Student: The target is a STAS/SEC14 domain-containing protein from Methylococcaceae: MSAKIISTTDGIVTIKITGLFTYPDQLALQNATIDLIPQQGKISVLSIYEDFQGWSKDDRWEDVSFQEKSDPYIKKMAIVGEEKWRELALMSVGAGFRGFPVAYFQTAELDKAKAWLMSE

The starting nanobody, numbered sequentially, is: QVQLVESGGGLVQAGGSLRLSCAASESISSLNIYGWFRQAPGPEREFVATIFMRGDITYYRNSVKGRFTISRDNAKNTVYLQMNNMKPEDTAVYYCAATRLRYMADEDNMKYWGQGTQVTVSS

Structure prediction before any mutation:
Amino acid sequence: MSAKIISTTDGIVTIKITGLFTYPDQLALQNATIDLIPQQGKISVLSIYEDFQGWSKDDRWEDVSFQEKSDPYIKKMAIVGEEKWRELALMSVGAGFRGFPVAYFQTAELDKAKAWLMSE
Amino acid sequence: QVQLVESGGGLVQAGGSLRLSCAASESISSLNIYGWFRQAPGPEREFVATIFMRGDITYYRNSVKGRFTISRDNAKNTVYLQMNNMKPEDTAVYYCAATRLRYMADEDNMKYWGQGTQVTVSS
Repeated sequence: MSAKIISTTDGIVTIKITGLFTYPDQLALQNATIDLIPQQGKISVLSIYEDFQGWSKDDRWEDVSFQEKSDPYIKKMAIVGEEKWRELALMSVGAGFRGFPVAYFQTAELDKAKAWLMSE
Repeated sequence: QVQLVESGGGLVQAGGSLRLSCAASESISSLNIYGWFRQAPGPEREFVATIFMRGDITYYRNSVKGRFTISRDNAKNTVYLQMNNMKPEDTAVYYCAATRLRYMADEDNMKYWGQGTQVTVSS
């Protein structure tokens, strides 16, 4: 509802998150992407925050079982959003703990984020 | 139920240093994430620093990087915030918070909170 896949081209799954990101939103994204991972080999992820309001309070955020299954198939992840969310967003996706690079870009840097995702 | 108690707040001159302590009622390694938040009069409460107990990985609000350090002492069940080169803009009530969540360290997903300690930086 507040999160949806807007593109799956060129090995990049592009997600737009508007407003408050909820655990049901994450489940919906996971369900929508479950078949893409085997078909495309390794994928990159681009998450675009629009009018972002943070994360809902939910104890279910503890469940990272999908991430553990999907991480071997992820090449790189970029997040695009306002500066005030940089550190919290990097923490929320486990930057530094995942087996792939994660980078944060400001809203005006969307083209830089896409170029970074295409680089080796 | 984990209880958190902050101490070490007070008055400090600009350029000075202060160390905050957050004492936990249980082993601090029983939770995954500890953080410091602060609230000045009027503005929203803001993230200051976070420590992930796994690997001692730390994150800092940009305005405090290089001046503040979050750390822990497992033997004392205490998390610290060392604040150096303090500025009047650092004046706030400082809160210690913690969660058992693996990654989510935003204000709304911190489950345990202290009552806060006042820090005032004089010009």

Tutor: All structures and binding effects here are computed predictions, and none has been measured.

Student: What does T50P+I57F do? In the nanobody's CDR2, T50 touches target M91 and I57 touches target F97.

Tutor: It is predicted to destabilize the complex greatly. P50 still meets M91, while F57 shifts to target A95 and G96. Proline may strain the backbone, or the ring may fit poorly; the pair leaves that unresolved.

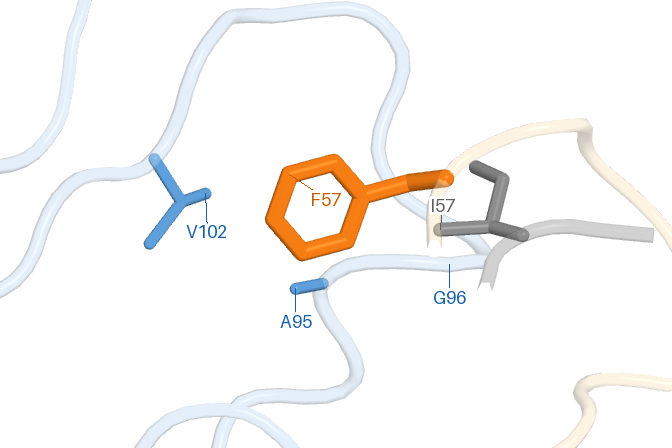
I57F beside target A95 and G96, with the old binder overlaid on the new pose, the old side chain gray, the new orange and target residues blue. Here and below, any dashes link polar atoms that lie close in one sampled model; the text follows the consensus of the predictions, so the two can differ.

Student: And L101V in CDR3? The leucine rests against target D59, W61 and E62.

Tutor: It scores far below the starting design, and no reliable binding pose emerges. Perhaps valine's branching so near the backbone suits this spot poorly.

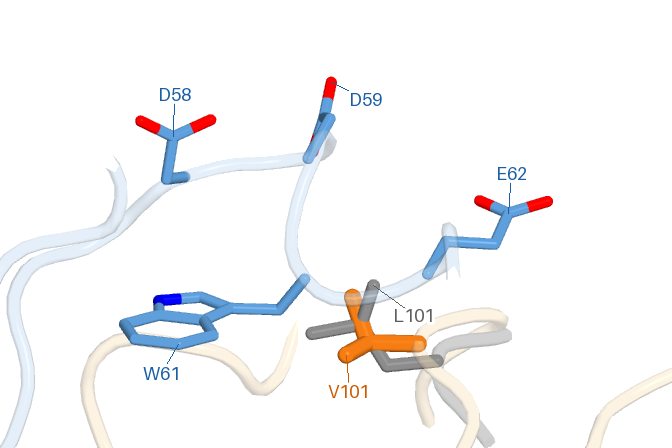
L101V with target D59, W61 and E62.

Student: What about I57S, shrinking a side chain that touches target F97?

Tutor: That scores below the start. Serine still reaches F97, but probably offers the ring less nonpolar surface.

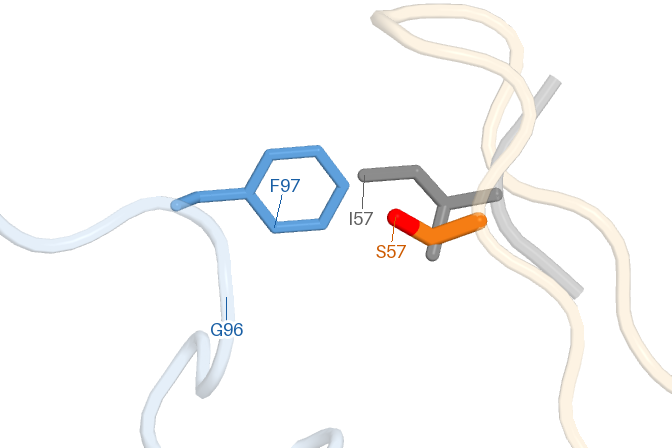
I57S with target G96 and F97.

Student: How does L101N fare, replacing the leucine beside target D59, W61 and E62?

Tutor: It is predicted to stabilize the complex and becomes the best design so far. N101 keeps the W61 contact and hydrogen-bonds to the backbone of E62. A leucine-sized polar group likely suits this acidic edge. Nanobody N62 also gains a hydrogen bond to target E83.

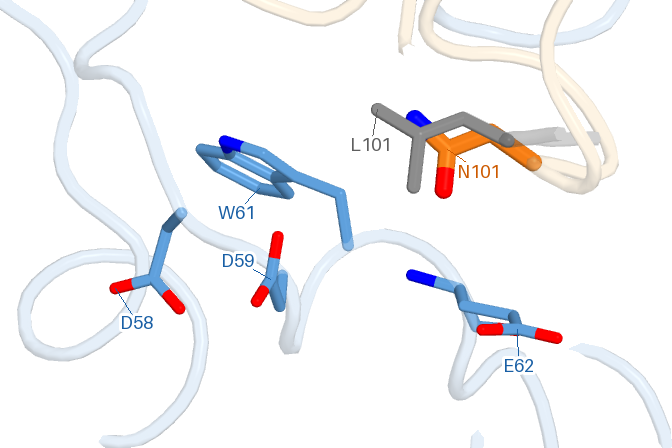
L101N with target D59, W61 and E62.

Student: Building on that, what of F52W+D108T? F52 in CDR2 contacts target M91 and F97, and D108 in CDR3 contacts target K57.

Tutor: This variant scores below the best design so far. W52 adds target G94 and T108 stays against K57, but nanobody A105 loses target M91. Tryptophan's bulk might disturb nearby packing, though either mutation could be responsible.

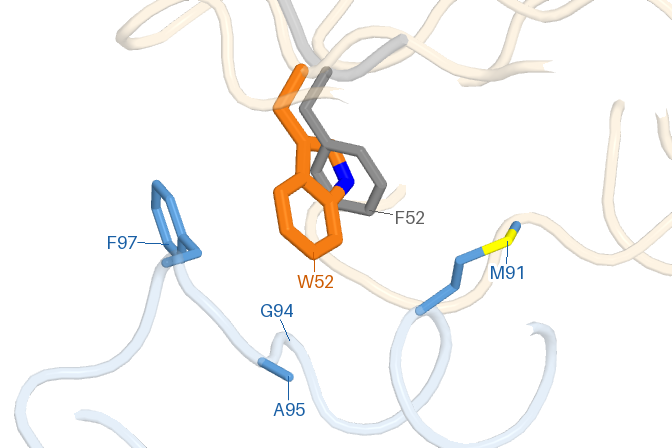
F52W with target M91, G94 and F97.

Student: Next is N101W, where asparagine touches target W61 and bonds to the E62 backbone.

Tutor: A large destabilization is predicted, with no trustworthy pose. Considering leucine, valine and asparagine too, I infer that this site is selective about shape and lacks room for tryptophan.

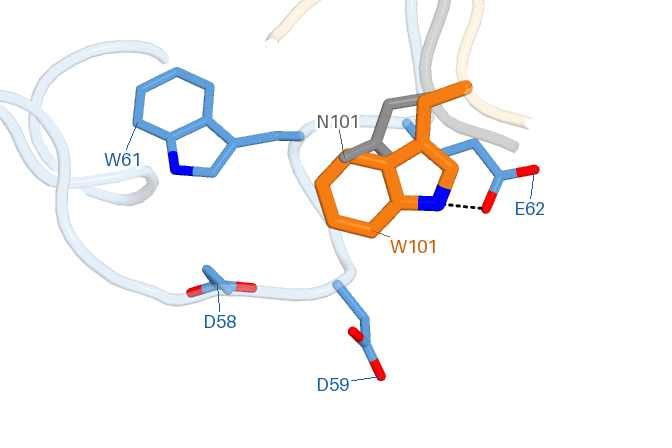
N101W with target D59, W61 and E62.

Student: What if F52L removes the ring lying against target M91 and F97?

Tutor: It scores about level with the best design so far and is not kept. L52 retains only F97, while nanobody Y59 and the Y60 backbone pick up target E87. An aromatic ring seems dispensable here.

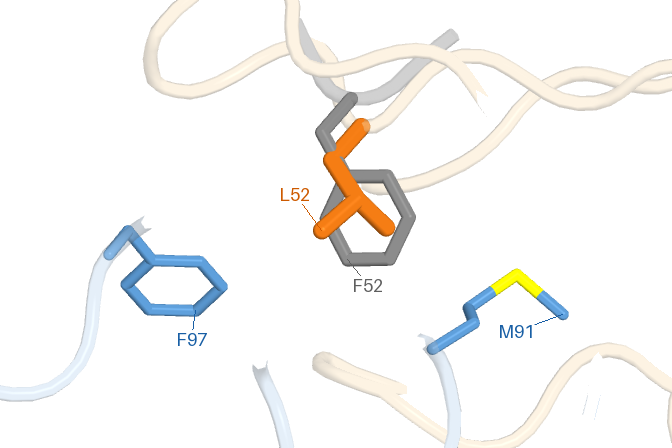
F52L with target M91 and F97.

Student: And I57Y? In the current model, the isoleucine sits against target G96.

Tutor: The mutation is predicted to destabilize the complex. Tyrosine touches both G96 and F97, but nanobody N62 loses its bond to target E83. Since serine also fell short, isoleucine's particular size and shape may matter.

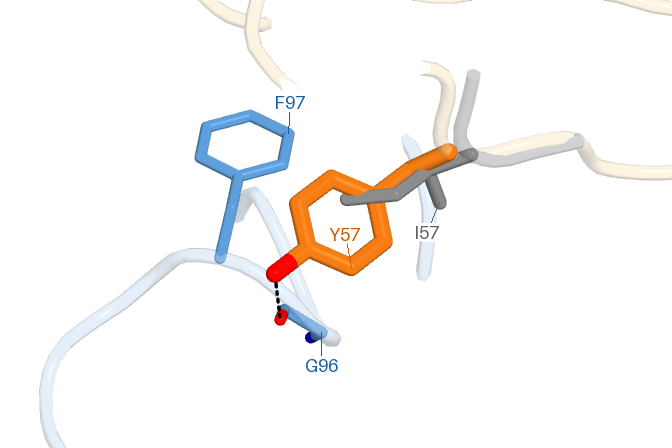
I57Y with target G96 and F97.

Student: R54N+Y59K changes two CDR2 residues: R54 leans on target F97, and Y59 on target L90 and M91. What happens?

Tutor: It scores far below the best design so far, and its placement is uncertain. Trading tyrosine for a charged chain beside nonpolar residues could be costly, but so could shortening R54.

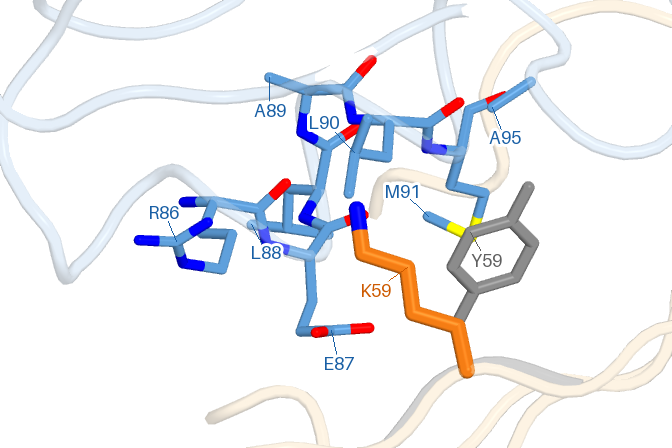
Y59K with target E87, L90 and M91, the variant overlaid on the earlier design's pose.

Student: What about Y103H in CDR3? The tyrosine spans target V64, S92, V93, G94, F97 and R98.

Tutor: Destabilization is predicted. Histidine hydrogen-bonds to the backbone of target W61 but keeps only S92 of the old partners. The new bond apparently cannot replace that broad coverage.

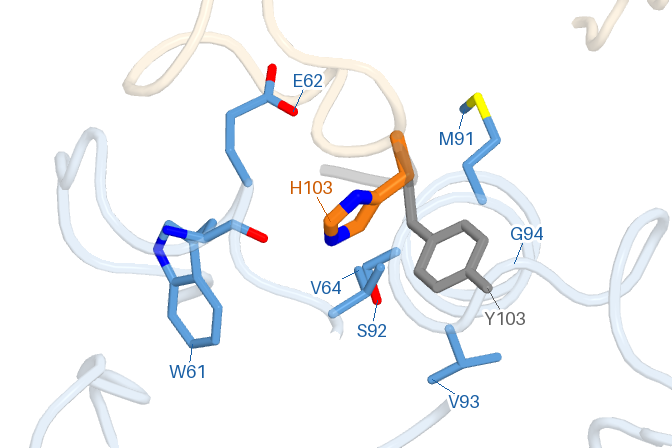
Y103H with target W61, V64 and S92.

Student: How about D108W alone, at the contact with target K57?

Tutor: It scores below the best design so far. W108 still touches K57, but nanobody D106 loses target W55, and the bond to target E83 disappears. The large ring may unsettle the loop.

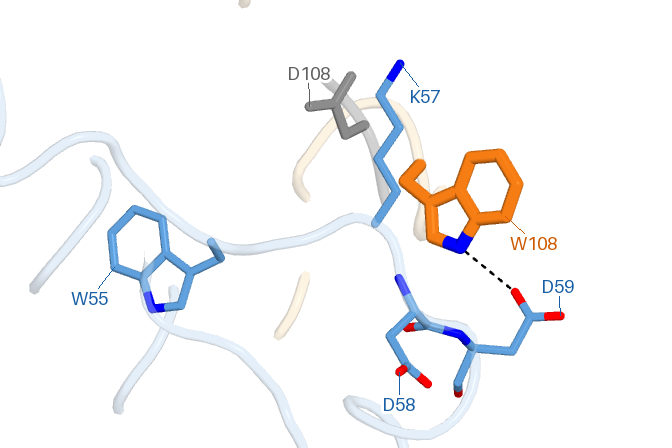
D108W with target W55 and K57.

Student: And F52M+D108N? F52 touches target M91 and F97, while D108 touches target K57.

Tutor: This pair scores above the best design so far and takes its place, with L101N retained. M52 holds both partners, and N108 keeps K57 while hydrogen-bonding to the backbone of target W55. Nanobody Y59 and the Y60 backbone also engage target E87. Flexible packing and an amide that can donate a hydrogen bond are plausible reasons, but neither mutation appears alone.

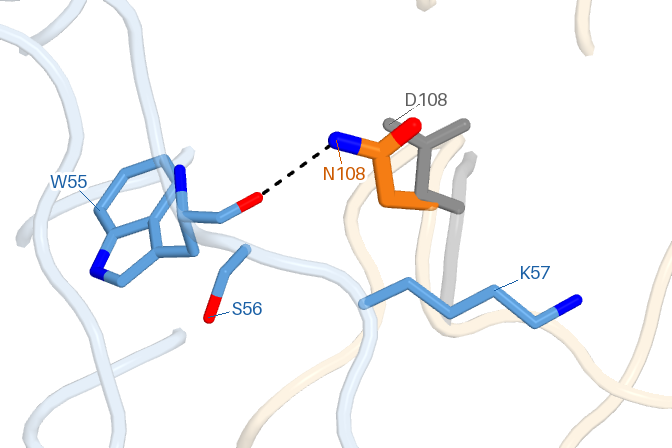
D108N with target W55, S56 and K57.

Student: From there, what does I57L+D106Y do? I57 now touches target F97, and D106 in CDR3 touches target W55.

Tutor: It is predicted to destabilize the complex markedly. L57 adds target G96, and Y106 reaches target L88 and bonds to the target backbone at W55 and S56. However, nanobody M52 loses F97, and N101 loses its bond to target E62. The new contacts may come at the expense of more useful ones.

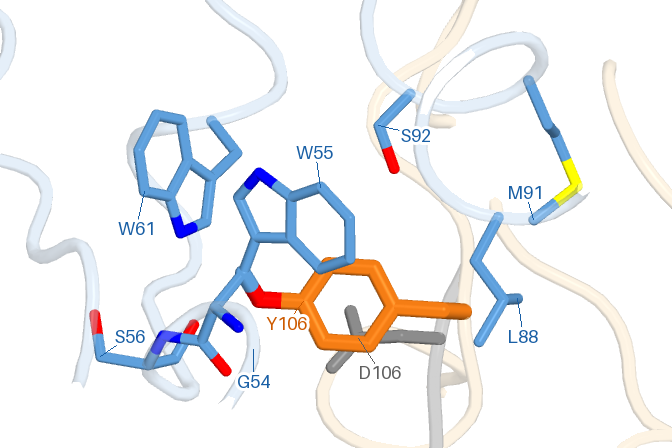
D106Y with target W55, S56 and L88.

Student: What of Y103R, replacing the ring against target V64, S92, G94, F97 and R98?

Tutor: Predicted stability is essentially unchanged, so tyrosine stays. Arginine lies along target V64, S92 and V93, and hydrogen-bonds to target Q67 and the S92 backbone. Its reach, which histidine lacks, may offset the cost of a positive charge near R98.

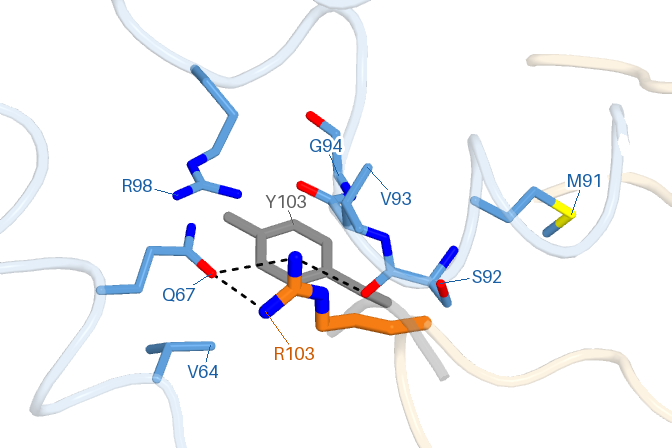
Y103R with target V64, Q67, S92 and R98.

Student: And Y59W, enlarging the ring over target E87, L90 and M91?

Tutor: It scores roughly the same as the best design so far and is not carried forward. Tryptophan keeps all three and adds target A95, while nanobody M52 loses target F97. Either large ring seems able to cover this patch.

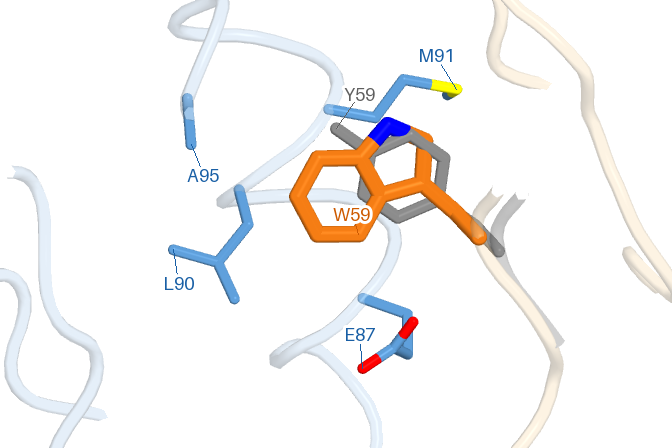
Y59W with target E87, L90, M91 and A95.

Student: What about Y59S+Y103S? Y59 covers target E87, L90 and M91, and Y103 covers target V64, S92, G94, F97 and R98.

Tutor: The variant falls far below the best design so far. S59 only grazes E87 and M91, and S103 retains just S92. Lost packing is the likely cause, though each site's share is unknown.

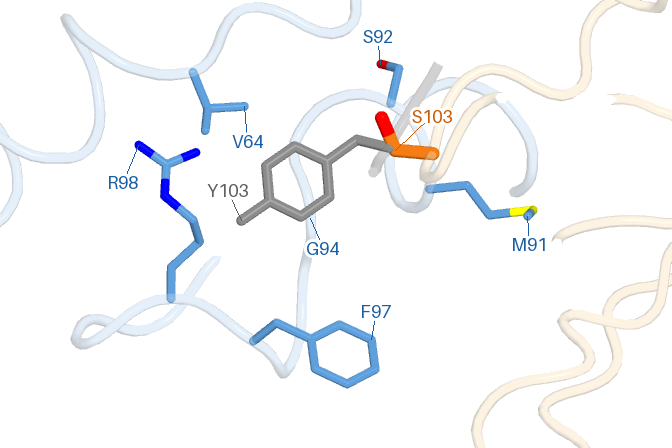
Y103S with target V64, S92, F97 and R98.

Student: And I57M+Y59L, with I57 on target F97 and Y59 on target E87, L90 and M91?

Tutor: It is predicted to destabilize the complex substantially. M57 keeps F97, but L59 misses L90, and the nanobody's Y60 backbone loses its bond to E87. Leucine may cover too little, although methionine could contribute to the drop.

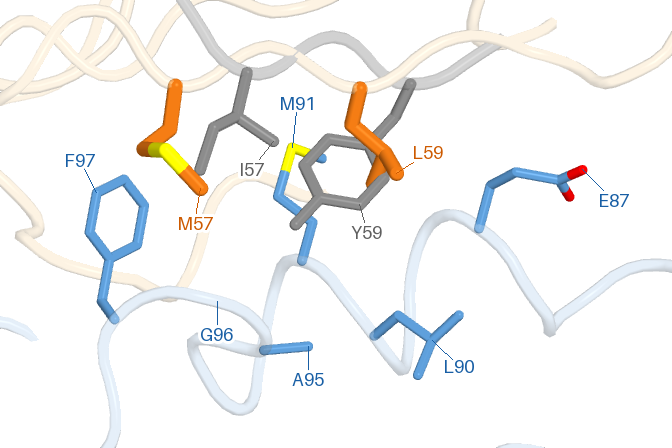
I57M+Y59L with target E87, L90, M91 and F97.

Student: Which design is best overall?

Tutor: The one carrying F52M+L101N+D108N, which scores far above the start and has a confidently modelled interface: QVQLVESGGGLVQAGGSLRLSCAASESISSLNIYGWFRQAPGPEREFVATIMMRGDITYYRNSVKGRFTISRDNAKNTVYLQMNNMKPEDTAVYYCAATRNRYMADENNMKYWGQGTQVTVSS

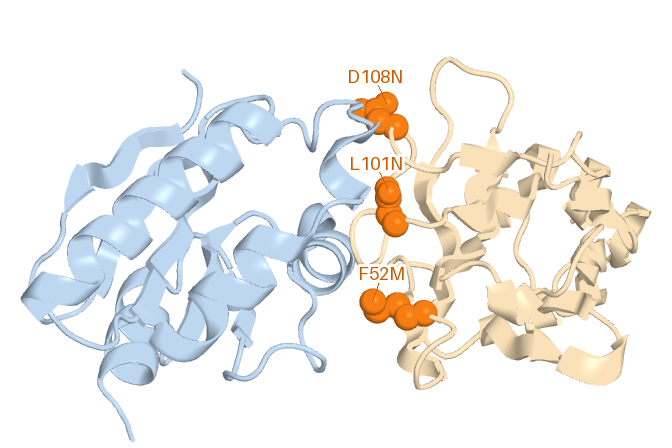
The final complex, with the target pale blue, the nanobody pale orange and the side chains of F52M+L101N+D108N as orange spheres.

Student: What does this target want from a binder?

Tutor: The predictions favor nonpolar cover over target L90, M91 and F97. On the nanobody, that means methionine, phenylalanine or leucine at 52, isoleucine at 57, and a large aromatic at 59. Position 103 needs reach across target V64 and S92, from tyrosine or arginine, while nanobody M104 sits against target W55 and W61.

Along the polar edge, they favor small amides that bond to the target backbone: nanobody N101 to E62 and, with less direct evidence, N108 to W55. Modelled salt bridges join nanobody K65, R102 and K111 to target E87, E68 and D59 respectively, though no variant tests them.

They disfavor valine or tryptophan at nanobody position 101, tryptophan at 108, serine or tyrosine at 57, and histidine at 103. Losing the ring at 59 also looks risky, though it only occurs in paired mutations. Extra contacts alone do not make a design score higher, especially when existing ones are lost.